User: The target is a DUF4864 domain-containing protein from Rhodospirillales: MIPARAQSVGQVQGNTADSTAFAAVIEGQIAAFARDDADAAFALASPDIRRAFMTAERFMQMVRSGFQPVYRPRAYSFGDPAMIEGTPVQPVQVIGPDGRGVVALYRMERQSDGSWRIAGVTLHPTGERGI

The starting design is a 67-residue minibinder: QKMSKKEYKKILKKIAKEYEEKFGDSEFIKIMFEFYMSALESQPEENLEEILENFIEIMEEAFKEKQ

Modelled complex:
């Protein structure tokens, strides 16, 4: 009797449908910030963030005061997503309005309908100065 | 007068801990702490007082009915 071994058959493709979906959500929120459309920006936040801030205007006050690089980016580009502690994280390289570089790490949360929302963002200065 | 970034971060940590100990709501407080700590880390020193004041306002409003 020869025991059956589980074999790994799948290969992970380069870009996944999930990474495209993450980019669409993040680009959508950045576009909503550019229009100062608080309701649209807040709609892309996770249910926990929505409960925490309660109103789109409170959310926008936090973003304007503390998250200028993603509120008004001069430029941005997407890095490769990673799983961190069971949560998808989408890095975004950002040049903020003062020309300084940061990496924005977006935690992405899948909803019951299969859509994605932003569950958190942390900003990590790179020391880089851009154009 | 003007406080340092370290002092603002220390105050943020203290307030978050005090609210968690008093009211328990750890997931909400974790979310707020992560946002505001990231803001204090990344923003110019002239903005840090406003950031901390906004945090305090939100914490006070969030727990108003529990007090």
């Amino acid at each position: 009797m020869i025991p059956a071994r589980a074999q790994s058959v799948g290969q992970v493709q380069g870009n996944t449908a999930d990474s495209t979906a993450f980019a669409a959500v993040i680009e959508g929120q950045i576009a909503a910030f550019a229009r100062d459309d608080a309701d649209a920006a807040f709609a892309l936040a996770s249910p926990d963030i929505r409960r925490a801030f309660m109103t789109a205007e409170r959310f926008m006050q936090m973003v304007r005061s503390g998250f200028q690089p993603v509120y008004r980016p001069r430029a941005y580009s997407f890095g490769d997503p990673a799983m961190i502690e069971g949560t998808p994280v989408q890095p975004v390289q950002v040049i903020g309005p003062d020309g300084r570089g940061v990496v924005a790490l977006y935690r992405m949360e899948r909803q019951s309908d299969g859509s994605w929302r932003i569950a958190g963002v942390t900003l990590h200065p790179t020391g880089e100065r851009g154009i | 007068q003007k406080m340092s970034k370290k002092e603002y971060k220390k105050i943020l940590k203290k307030i978050a801990k005090e609210y968690e100990e008093k009211f328990g709501d750890s997931e909400f407080i974790k979310i707020m702490f992560e946002f505001y700590m990231s803001a204090l880390e990344s923003q110019p020193e002239e903005n840090l007082e406003e950031i901390l004041e906004n945090f305090i306002e939100i914490m006070e409003e969030a727990f108003k009915e529990k007090q």

Where do they meet?

Model: The binder's second helix lies across a largely nonpolar patch of the target, formed by I49, A52, F53, M62, G66 and F67, and reaches a strand carrying T122 and L123. Its third helix runs past the target's R58 and S65. All structures and outcomes here are computed predictions, with nothing measured.

User: The first step is I58D. What happens?

Model: It underperforms the starting design in silico. The binder's I58 rests against the target's F53, whereas aspartate only grazes the target's R58. The salt bridge from the binder's E61 to that arginine also disappears, so the new charge seems to disturb a pairing without supplying its own.

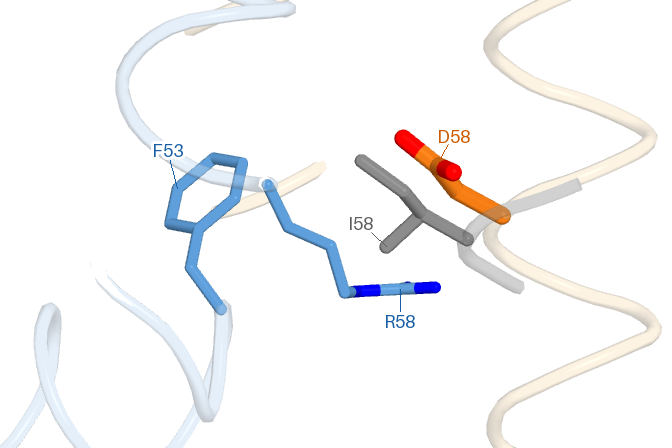
I58D beside the target's F53 and R58, with the old side chain gray, the new one orange and target residues blue. In every panel, a dashed line is a polar contact in that particular model; the text goes by what most predictions agree on, which may be fewer bonds.

User: What about I51N?

Model: Predicted affinity decreases sharply. The binder's I51 covers the target's S65 and G66, and with asparagine the binder cannot be placed reliably. Glycine leaves a flat stretch of helix exposed, which probably suits a nonpolar cover better than an amide that needs hydrogen-bond partners.

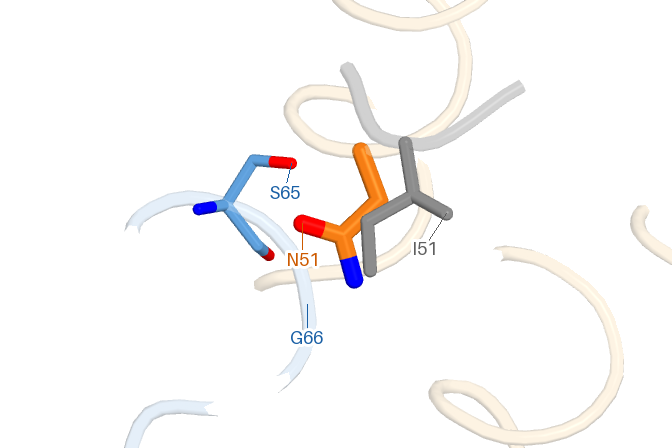
I51N with the target's S65 and G66.

User: And Q43E, in the binder's loop?

Model: This replacement is predicted to destabilize the complex. Glutamate keeps the glutamine's contact with the target's G66 and adds a hydrogen bond to the backbone of Q68. The contacts don't explain the loss, though a charge may be costly to shield from water here.

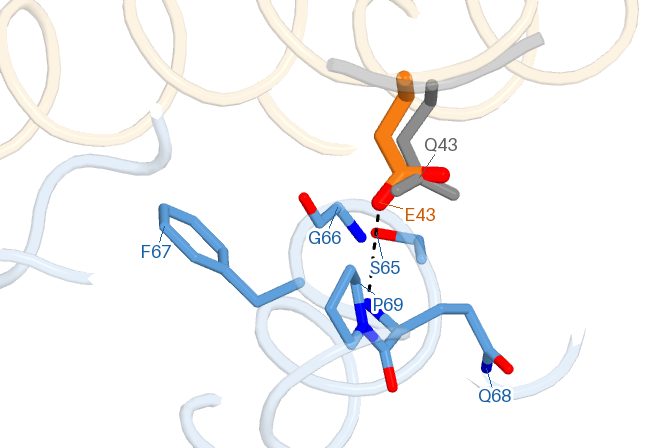
Q43E near the target's G66, Q68 and P69.

User: What does S38L do?

Model: It underperforms by a wide margin. The binder's S38 sits against the target's F67 and T122 and hydrogen-bonds to the backbone of L123. Leucine's side chain cannot form that bond, which may be why no dependable binding arrangement emerges.

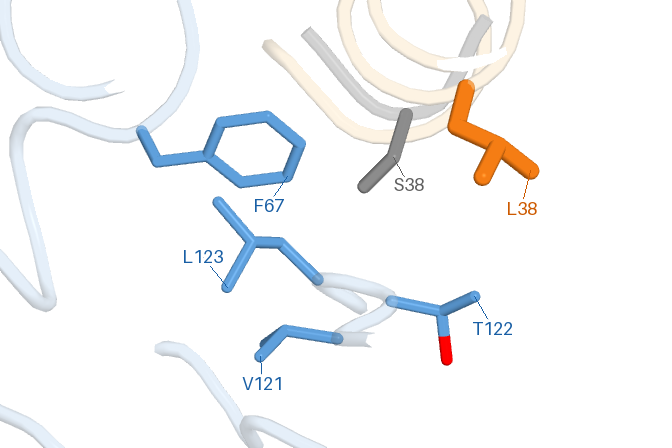
S38L with the target's F67, T122 and L123.

User: And S38N?

Model: Predicted affinity increases greatly, making this the best design so far. Asparagine gives up the target's F67 but keeps T122 and the hydrogen bond to the L123 backbone, while the binder's S42 gains contact with the target's P125. An amide can both donate and accept hydrogen bonds, so it plausibly fits the strand's edge better than serine's short hydroxyl.

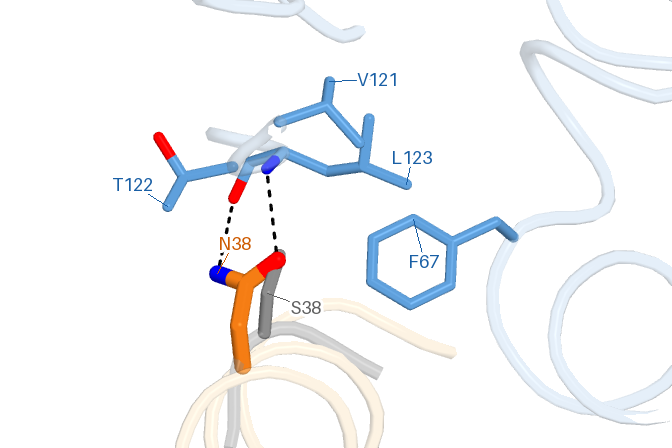
S38N with the target's F67, T122 and L123.

User: With N38 carried forward, how does A62N fare?

Model: It underperforms the best design so far in silico. The binder's A62 only brushes the target's R58, and asparagine makes similarly faint contact with R58 and M54. The interface offers little explanation, but asparagine is a poorer helix former than alanine.

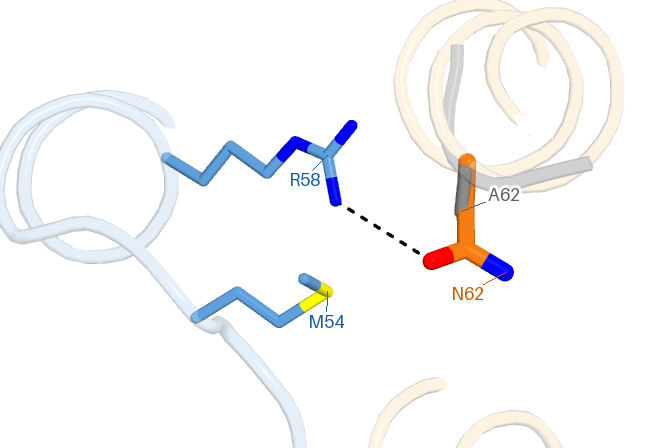
A62N near the target's M54 and R58.

User: What comes of F35R+I51V?

Model: The pair is predicted to destabilize the complex severely, leaving its arrangement uncertain. The binder's F35 had nestled among the target's I49, F53, M62 and F67, and I51 had covered G66. Putting arginine's charge in that oily pocket is a likely problem, but the shorter valine may contribute too.

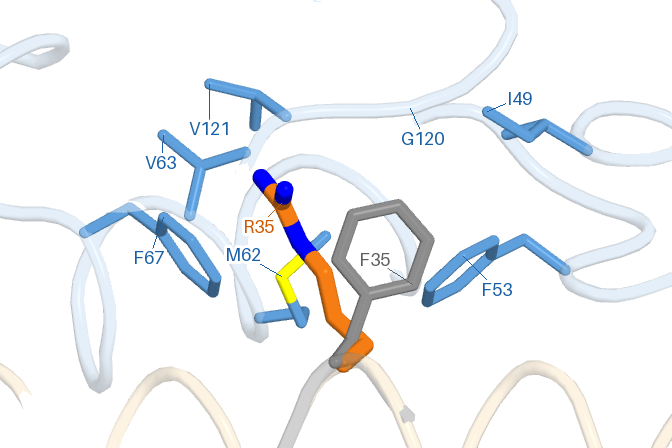
F35R, from the variant laid onto the earlier design's pose, among the target's I49, F53, M62 and F67.

User: What about F35I?

Model: It outperforms the best design so far in silico and takes its place. Isoleucine keeps the target's M62 and F67 but no longer reaches I49 or F53. Its binder neighbors adjust: I31 moves from the target's D48 and A52 to I49, and F28 picks up F53 and R58. A smaller nonpolar residue apparently lets them share the patch.

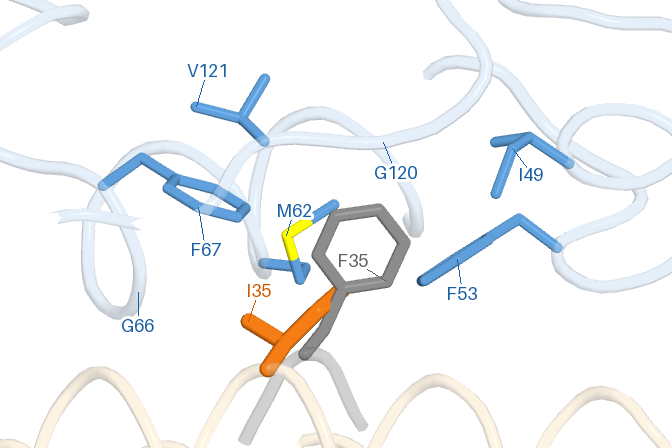
F35I among the target's I49, F53, M62 and F67.

User: On the design with I35 and N38, what does N54L do?

Model: Predicted affinity decreases steeply. The binder's N54 lies against the target's S65, and the leucine variant has no well-defined position on the target. A polar side chain probably makes a better neighbor for that serine's hydroxyl.

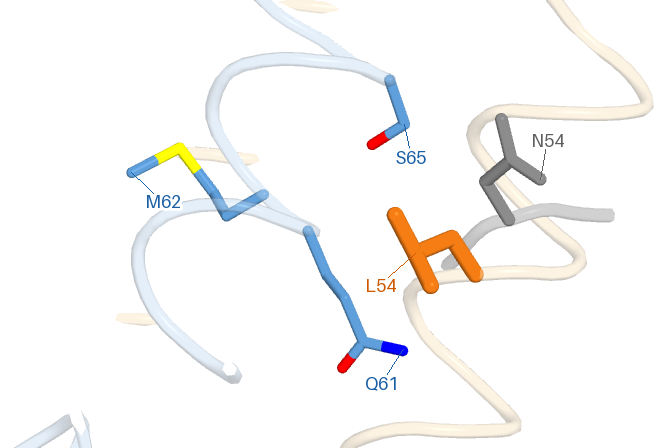
N54L with the target's Q61, M62 and S65.

User: And F28E?

Model: It underperforms in silico. The binder's F28 touches the target's A52, F53 and R58. Glutamate keeps A52, leaves the other two and forms a salt bridge with R51, while the binder's I31 loses the target's I49 and F53. With isoleucine at binder position 35, the salt bridge seems not to repay the lost nonpolar coverage.

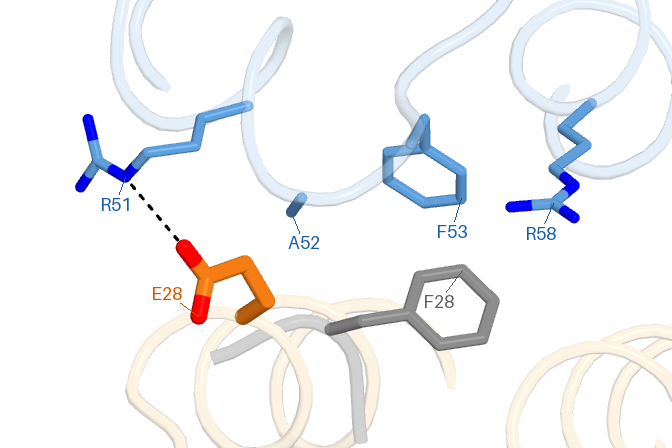
F28E with the target's R51, A52, F53 and R58.

User: How does I35F+I58D fare?

Model: This step is predicted to destabilize the complex greatly. The restored F35 regains the target's I49 and F53. The binder's D58 forms a salt bridge with the target's R58, but loses isoleucine's contacts with Q61 and M62. The binder also shifts, and its F28 leaves the target's F53 and R58. Each replacement was the less favored choice in an earlier step, so both may contribute.

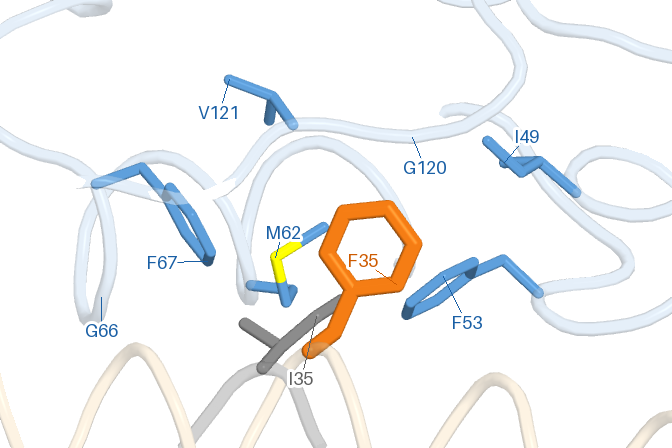
I35F, from I35F+I58D, among the target's I49, F53, M62 and F67.

User: And F28E+I35F?

Model: Together they outperform the best design so far in silico, and both are carried forward. F35 again spans the target's I49, F53, M62 and F67. E28 lies against the target's R51 and A52, without a salt bridge, and the binder's I31 and M32 regain A52.

Separately, F28E lowers predicted affinity, and I35F would just restore a design already surpassed. The positions therefore appear coupled: with a ring at 35 covering the target's F53, a ring at 28 may be unnecessary, and a polar residue can occupy the rim.

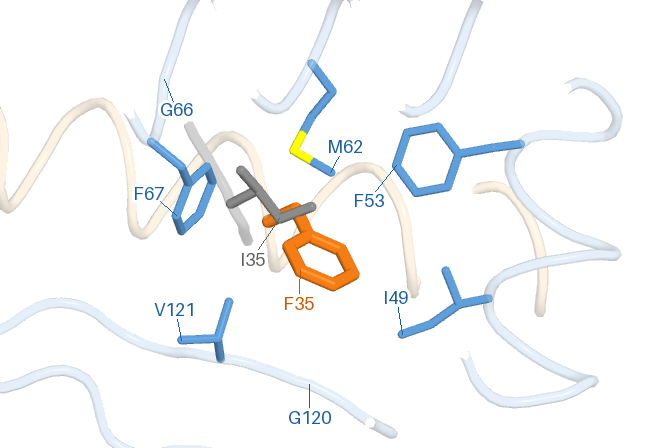
I35F, from F28E+I35F, among the target's I49, F53, M62 and F67.

User: The design now has E28, F35 and N38. What does N54L do here?

Model: It underperforms heavily in silico. In this design the binder's N54 touches the target's Q61 and S65 and hydrogen-bonds to S65, whereas leucine keeps only Q61. The binder's E28 gains a salt bridge with the target's R51, but its E65 loses one with R58. Both leucine results suggest that S65 needs a polar partner.

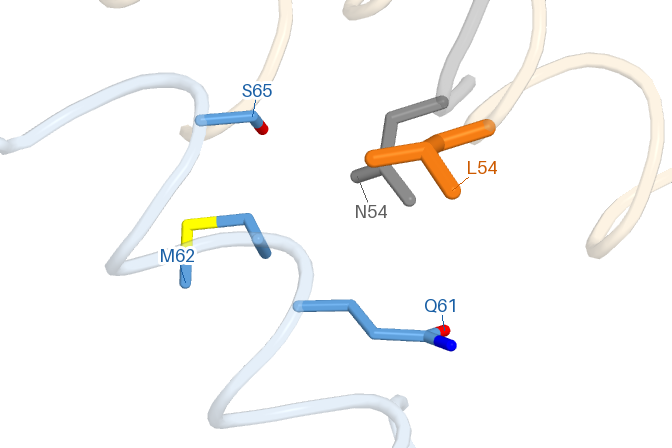
N54L in the E28 design, with the target's Q61, M62 and S65.

User: What about K13R?

Model: Predicted affinity is essentially unchanged, and K13 stays. This position is in the binder's first helix, where neither lysine nor arginine makes lasting contact with the target, and the replacement preserves the charge.

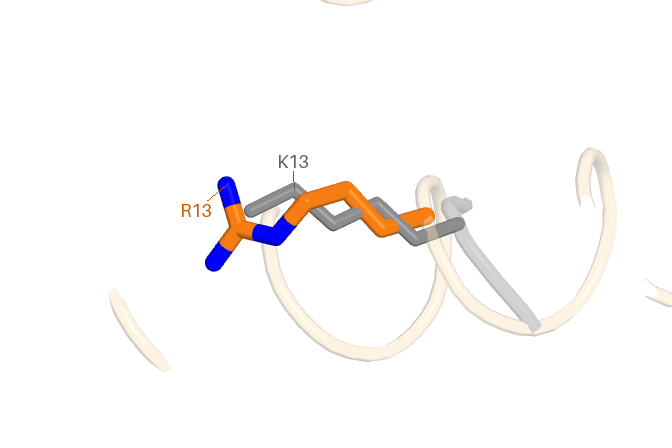
K13R, with no target residue close enough to be drawn.

User: What happens with M32F+N38E?

Model: Predicted affinity decreases. The binder's F32 touches the target's A52 and F53, as methionine did. E38 retains T122 and the hydrogen bond to the L123 backbone, and adds F67. Elsewhere, the binder's E28 loses the target's R51, and its E27 comes close to the like-charged D48. That repulsion, a stiffer ring or a charge beside the strand could each matter, and the blame cannot be assigned to either replacement alone.

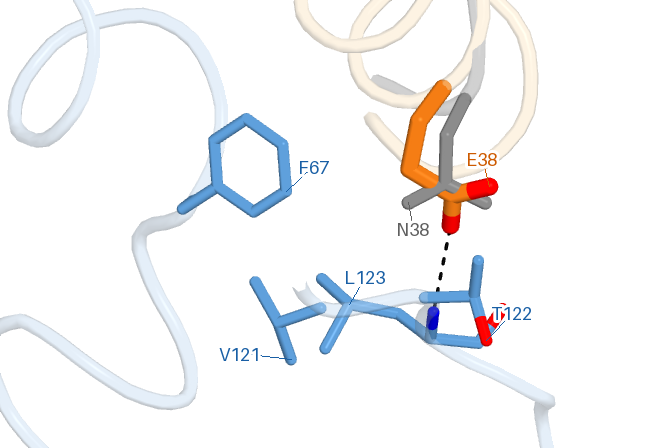
N38E, from M32F+N38E, with the target's F67, T122 and L123.

User: And Q43R+I58D?

Model: A large decrease in affinity is predicted. The binder's Q43 now touches the target's G66 and P69, and arginine keeps only G66. Where the binder's I58 had only skimmed the target's R58 and Q61, aspartate touches F53 and forms a salt bridge with R58. However, the binder's E65 loses its own bridge to that arginine, and N54 no longer rests against the target's S65. Every design with D58 underperforms, so it is a suspect, but the effect of R43 is not isolated.

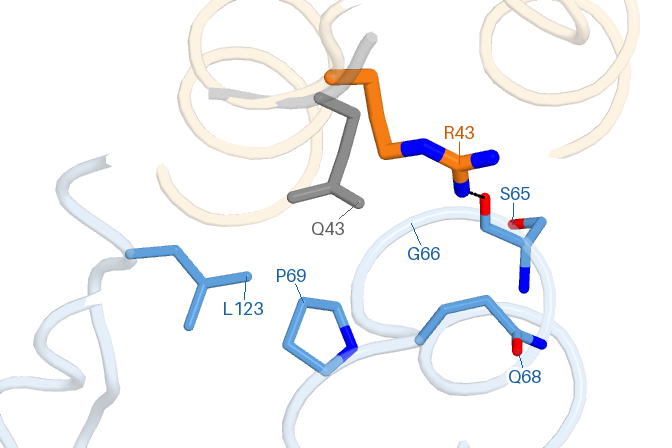
Q43R, from Q43R+I58D, near the target's G66, Q68 and P69.

User: What does Q43E do in this design?

Model: It is predicted to destabilize the complex. Glutamate stays against the target's G66 but loses the glutamine's contact with P69. Since it also underperforms in the starting design, where it gains a hydrogen bond, its charge is a more likely common cause than any single contact.

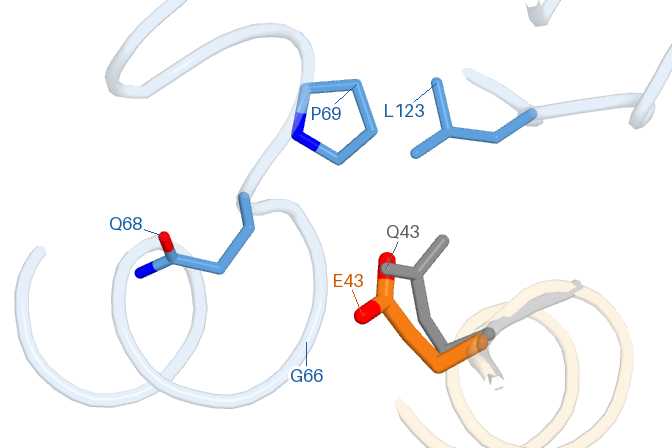
Q43E in the E28 design, near the target's G66, Q68 and P69.

User: Which design comes out best overall?

Model: The one carrying F28E+S38N, with position 35 back at its original phenylalanine. It far outperforms the starting design in silico, and its interface is predicted with confidence.

Its sequence is: QKMSKKEYKKILKKIAKEYEEKFGDSEEIKIMFEFYMNALESQPEENLEEILENFIEIMEEAFKEKQ

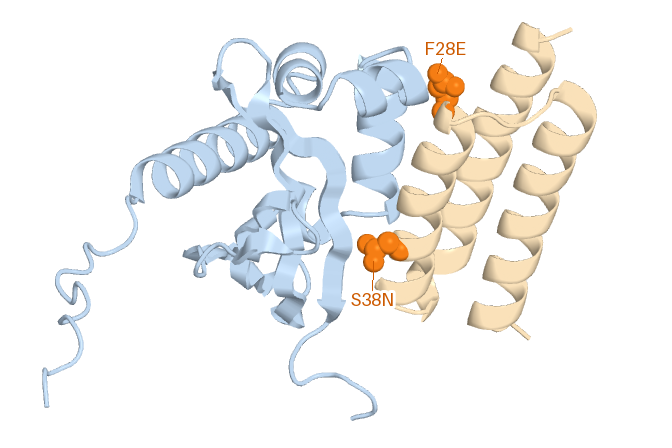
The whole final complex, with the target pale blue, the binder pale orange and the side chains that differ from the start as orange spheres.

User: What does this target want from a binder?

Model: The predictions favor a nonpolar center with carefully placed polar residues around it. Binder position 35 needs a nonpolar side chain for the pocket formed by the target's I49, F53, M62 and F67, with I31, M32, Y36 and A39 covering the surrounding surface. Positions 28 and 35 are best chosen together: isoleucine at 35 is preferred alongside F28, but phenylalanine at 35 with E28 does best.

At binder position 38, asparagine gives the largest predicted gain from a single replacement, hydrogen-bonding to the backbone of the target's L123. The predictions also favor isoleucine at 51 over the target's G66, asparagine at 54 beside S65, and neutral glutamine at 43 against G66 and P69. At the edges, the binder's E61 and E65 pair with the target's R58, and E46 with R100, although no step replaces these glutamates.

The predictions argue against leucine at binder positions 38 and 54, asparagine at 51 and 62, glutamate at 43 and aspartate at 58. Arginine at 35 also looks unsuitable, though it appears only in a pair. A new salt bridge or hydrogen bond is not enough to raise predicted affinity, since several designs gain one and still underperform.